Antibody Mutations Against a Cupin Type-2 Domain-Containing Protein

The site on this cupin type-2 domain-containing protein mixes hydrophobic side chains on strands with polar, often acidic loops. An antibody Fv must cover the greasy patches while compensating the charged groups for any water it displaces.

Target sequence: MTTLENSVIFDKGELITNDYFIGNAYLKMLVPEDTVYNCPIGNVTFEPGARNNWHIHDGGQILLVTGGTGYYQEEGQPAKLLKEGDVVTIPKDVKHWHGATKDSWFVHLAISTNVELGGTTWLEPVSDEHYDKL

Starting Fv sequence: VH: EVQLVQSGAEVKKPGASVKVSCKASGYTVTKYFTHWVRQAPGQGLEWIGYIYIKYSSITYRRKFQGRVTMTADTSTSTVYMELSSLRSEDTAVYYCARSERSANWFDYWGQGTLVTVSS VL: DVQVTQSPSSLSASVGDRVTITCRSSQSLKDLMGKDTLSWYLHKPGKAPQLLIYEGSKRFSGVPDRFSGSGSGTDFTLTISSLQPEDFATYYCQQEYSTEPTFGQGTKVEIK

All structures and binding effects here are computed estimates, with no experimental test behind them. Numbering runs sequentially along each chain. Each round mutates the template, meaning the best design so far, which changes only when a variant outranks it.

Round 1. Light-chain S98 and E100 both graze target D19. Would S98K with E100N make binding worse or better?

Result: Neither, by prediction, and the template stays. Light-chain K98 forms a salt bridge with target D19 and a hydrogen bond to the target T17 backbone, while light-chain T99 gains a hydrogen bond to D19. These contacts may only repay the cost of shedding water.

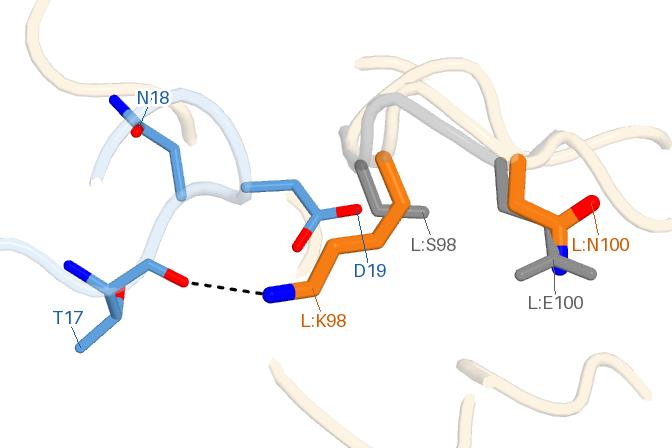
Light-chain S98K and E100N are shown near target T17, N18 and D19, with old side chains gray, new ones orange and target residues blue. Only one of the repeated predictions is pictured each time, with dashes for its possible hydrogen bonds; the discussion ignores those that don't recur across predictions.

Round 2. Heavy-chain S57 rests against target L123 and hydrogen-bonds to E124, while heavy-chain S102 bonds to the target W122 backbone. Is a variant with S57K and S102R at least as good as the template?

Result: No, it is predicted to fall far short. The variant cannot be placed reliably on the target. Long side chains may crowd the interface, but neither mutation can be blamed alone.

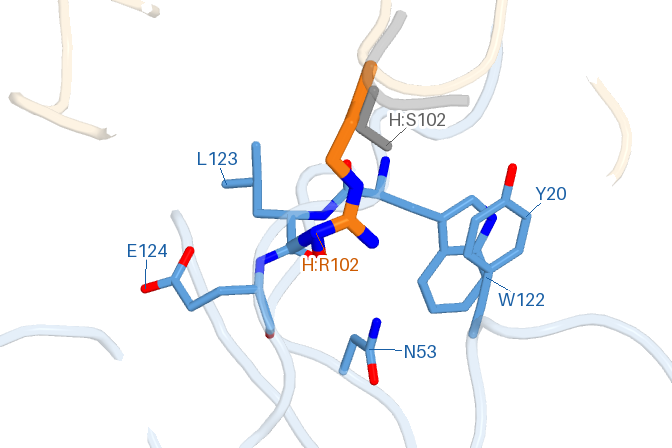
Heavy-chain S102R is shown with target Y20, N53, W122, L123 and E124.

Round 3. Light-chain T99 lies against target D19 and Y20. Would T99N disrupt binding?

Result: No, modeled binding looks undisturbed, and the template stays. Asparagine keeps both contacts and adds a hydrogen bond to the target D19 backbone. Either small polar residue seems to serve.

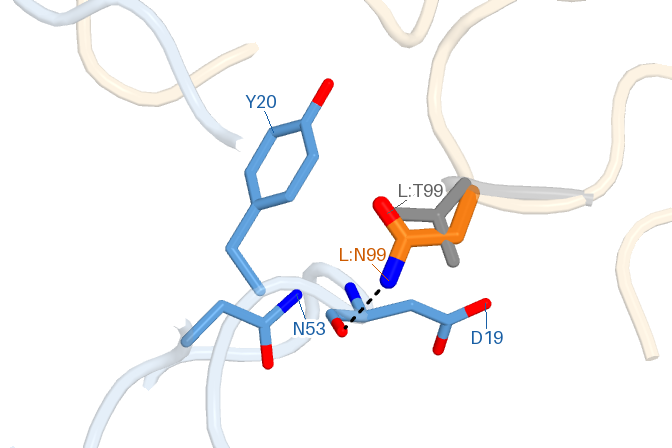
Light-chain T99N is shown with target D19, Y20 and N53.

Round 4. Heavy-chain S57 contacts target L123 and E124. After S57R alone, how well does the antibody bind?

Result: Far less well, the prediction says, and no dependable bound structure emerges. Arginine could in principle pair with target E124, but probably lacks room.

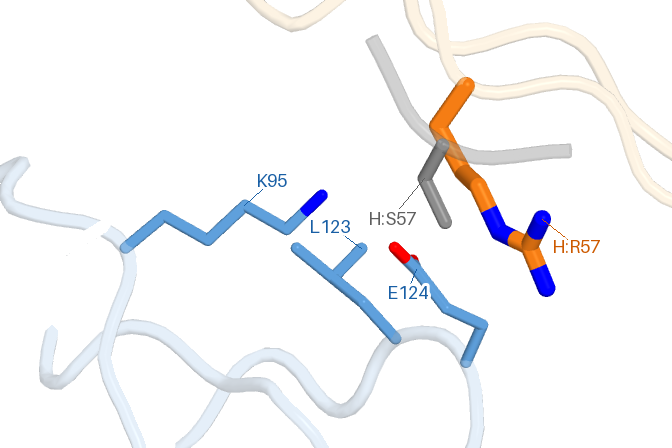
Heavy-chain S57R is shown with target K95, L123 and E124.

Round 5. Would heavy-chain S57H, replacing the same serine beside target L123 and E124, strengthen the grip?

Result: No, it greatly weakens the predicted grip. The new contacts are uncertain. Histidine is mostly neutral, so positive charge alone is unlikely to explain the losses here.

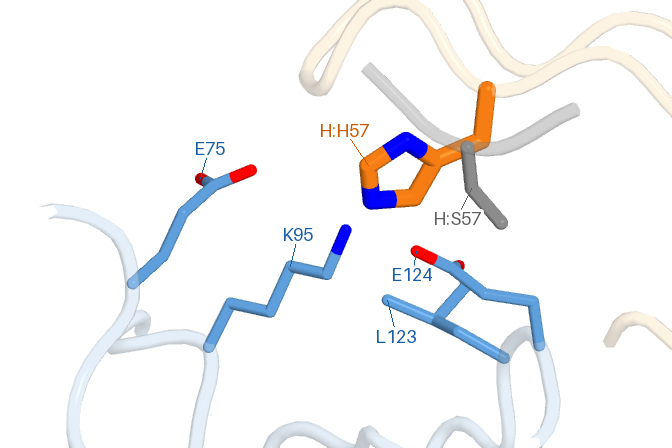
Heavy-chain S57H is shown with target E75, K95, L123 and E124.

Round 6. Heavy-chain S57D puts a carboxylate where serine hydrogen-bonds to target E124. Is binding gained or reduced?

Result: Sharply reduced in the computation, again without a trustworthy structure. Aspartate may repel target E124. More generally, every replacement tried is larger than serine, suggesting a tight spot suited to a small hydrogen-bond donor. The template keeps serine.

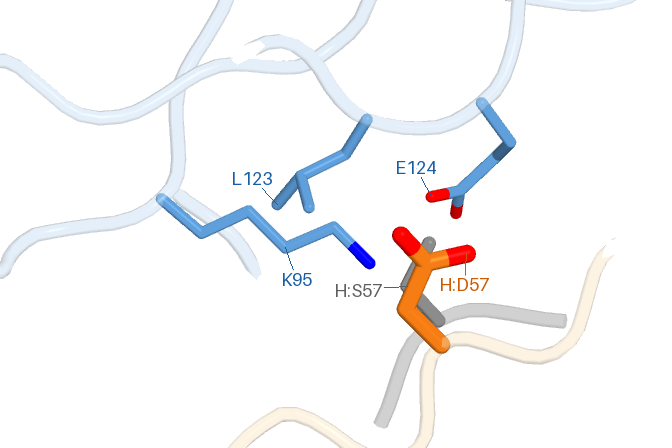
Heavy-chain S57D is shown with target K95, L123 and E124.

Round 7. Heavy-chain Y50 skims target L123 and E124. Heavy-chain Y55 leans on target I56 and D93, hydrogen-bonding to D93 and, through its own backbone, to K95. Would Y50D with Y55M make binding worse or better?

Result: Neither, as modeled, so neither mutation is kept. D50 makes no lasting contact, while M55 keeps the backbone bond and touches target I56, D93, K95 and L123. Heavy-chain R101 gains salt bridges to target D58 and D93, but heavy-chain S56, S102 and A103 lose contacts. Gains and losses may cancel.

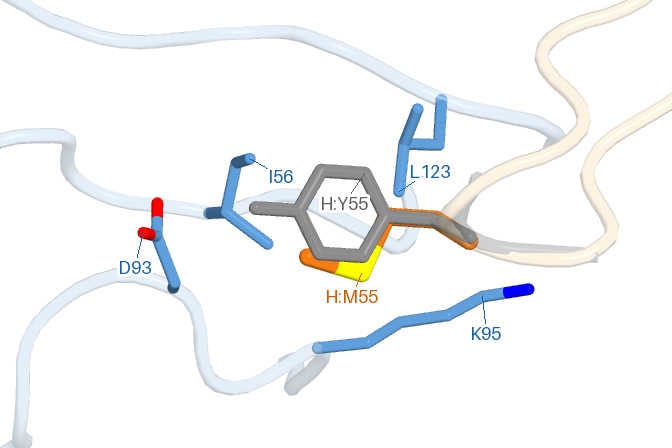
Heavy-chain Y55M is shown with target I56, D93, K95 and L123.

Round 8. Heavy-chain Y52 sits against target L123. If the bar is to match the template, does Y52Q clear it?

Result: Yes, it is predicted to surpass it, and becomes the template. Q52 has no stable target contact, but heavy-chain K54 now forms a salt bridge with target D93, and heavy-chain R101 with target D58 and D93. Heavy-chain S102 and A103 lose their contacts with target W122 and Y20. Removing the ring may let the loops shift toward the acidic residues.

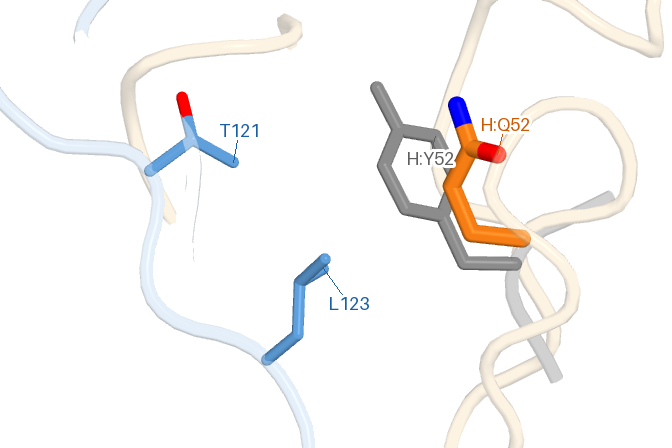
Heavy-chain Y52Q is shown with target T121 and L123.

Round 9. Light-chain Y97 lies against target T17 and N18 and hydrogen-bonds to both. Would Y97V disrupt binding?

Result: No, predicted binding holds, and the template stays. Valine only brushes target N18 and Y20, and heavy-chain R101 loses its bridge to target D93. The contacts do not explain this tolerance.

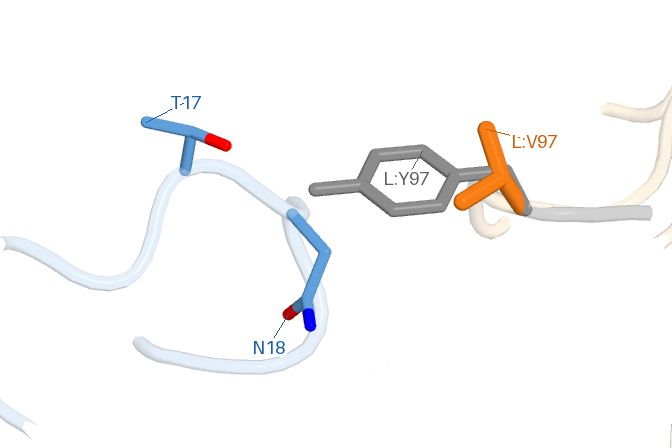
Light-chain Y97V is shown with target T17 and N18.

Round 10. Heavy-chain I53, in CDR-H2, has no persistent target contact. After I53P, how well does the antibody bind?

Result: Probably less well, according to the modeling, so isoleucine stays. Proline also makes no stable contact. Heavy-chain R101 trades its salt bridges for a hydrogen bond to the target T120 backbone, and light-chain T99 leaves target D19, although heavy-chain S102 and A103 regain their earlier contacts. Proline may distort CDR-H2 and shift neighboring loops.

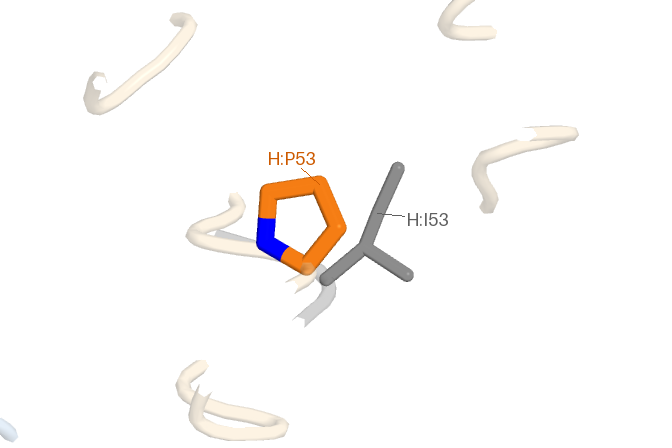
Heavy-chain I53P is shown, with no target residue near enough to draw.

Round 11. Light-chain E96, in CDR-L3, just reaches target Y20. Would E96Q strengthen the grip?

Result: No, computed binding stays roughly level, and the template is unchanged. Glutamine makes the same faint contact, suggesting that removing the charge alone does little.

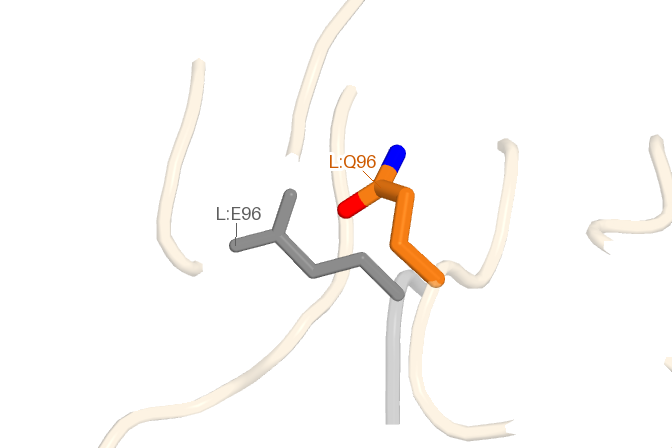
Light-chain E96Q is shown, with no target residue in drawing range.

Round 12. Light-chain S98 lightly touches target D19 and Y20. Is binding gained or reduced with S98G?

Result: Neither, by prediction, and serine stays. Glycine grazes the same residues, so the hydroxyl seems to contribute little in this template.

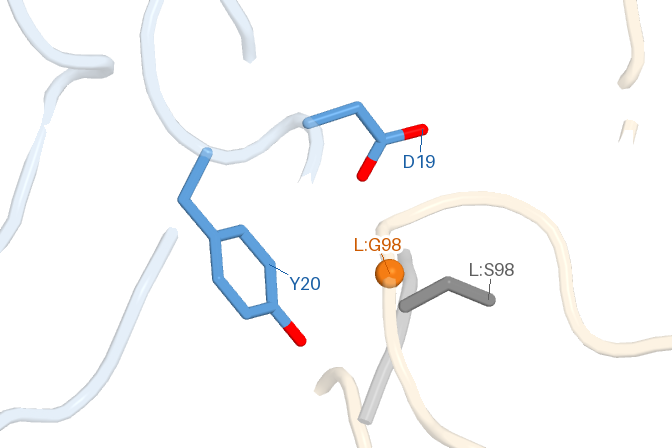
Light-chain S98G is shown with target D19 and Y20.

Round 13. Heavy-chain Q52 lacks a stable target contact, and light-chain E96 grazes target Y20. Would Q52Y with E96M make binding worse or better?

Result: Better, as predicted, and both enter the template. Y52 again meets target L123, while M96 only brushes target Y20. Heavy-chain Y55 moves its hydrogen bond to the target D93 backbone and settles against K95, while heavy-chain K54 loses its salt bridge and S56 its hydrogen bond. With tyrosine restored, only E96M separates this design from the start, so methionine appears beneficial. Its faint target contact does not explain why.

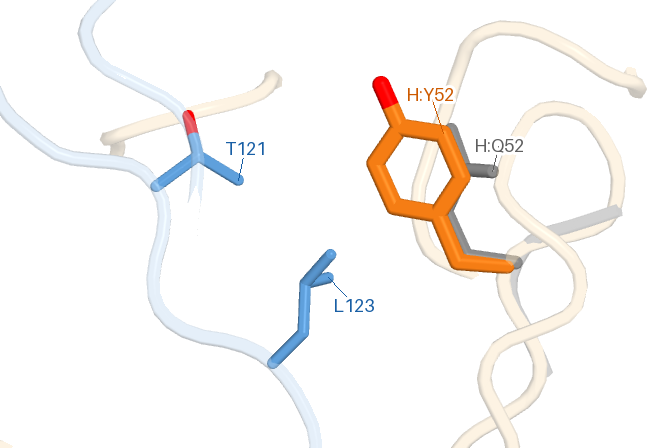
Heavy-chain Q52Y is shown with target T121 and L123.

Round 14. Light-chain E100 makes no lasting target contact in this template. Is the E100P variant at least as good?

Result: Yes, it is predicted to be better, and becomes the template. Proline has no stable target contact either. However, light-chain S98 now touches target N18 and hydrogen-bonds to the backbone and side chain of D19, while light-chain T99 stops packing against target D19 and Y20. Proline may hold CDR-L3 in a favorable shape, since removing the same charge with E100N, alongside S98K, brings no gain.

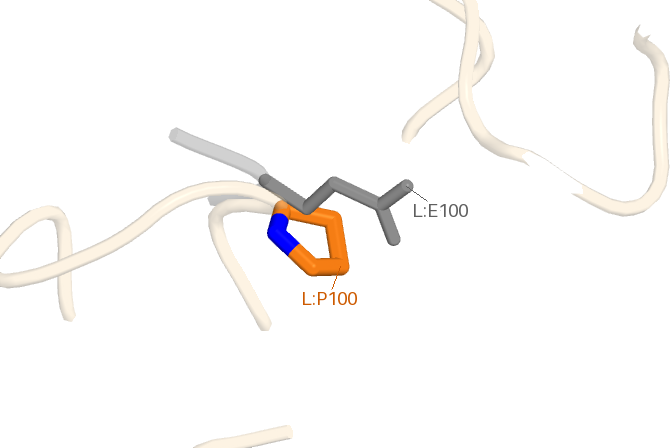
Light-chain E100P is shown, with no target residue close enough to include.

The best design overall carries light-chain E96M and E100P and is predicted to bind far better than the start, with a confidently modeled interface.

Final Fv sequence: VH: EVQLVQSGAEVKKPGASVKVSCKASGYTVTKYFTHWVRQAPGQGLEWIGYIYIKYSSITYRRKFQGRVTMTADTSTSTVYMELSSLRSEDTAVYYCARSERSANWFDYWGQGTLVTVSS VL: DVQVTQSPSSLSASVGDRVTITCRSSQSLKDLMGKDTLSWYLHKPGKAPQLLIYEGSKRFSGVPDRFSGSGSGTDFTLTISSLQPEDFATYYCQQMYSTPPTFGQGTKVEIK

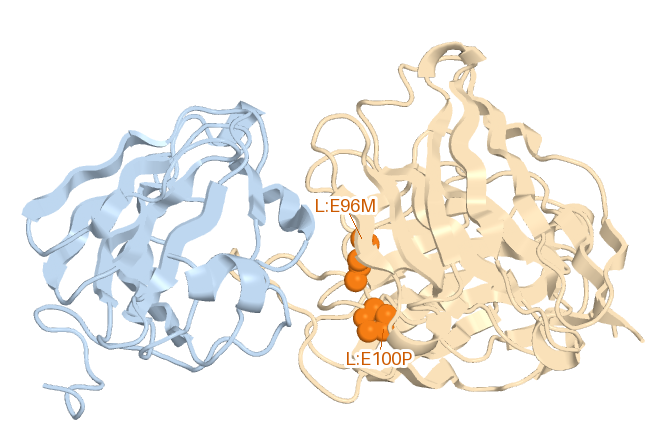
The whole final complex is shown with the target pale blue, the antibody pale orange and side chains that differ from the start as orange spheres.

The predictions favor hydrophobic cover for target L123, supplied by heavy-chain F33, Y52 and Y55, although positions 52 and 55 can do without a ring in some variants. Beside them, heavy-chain 57 prefers a small serine bonded to target E124. Basic side chains meet the acidic loops, with heavy-chain R101 at target D58 and D93 and light-chain K35 at target E33, though extra salt bridges do not always help.

In the light chain, nonpolar L32 covers target I16, F21 and L27, while positions 97 to 99 hydrogen-bond along target T17 to D19 and tolerate the substitutions tried. The predictions favor flanking that stretch with methionine at 96 and proline at 100, and avoiding both proline at heavy-chain 53 and larger or charged residues at heavy-chain 57.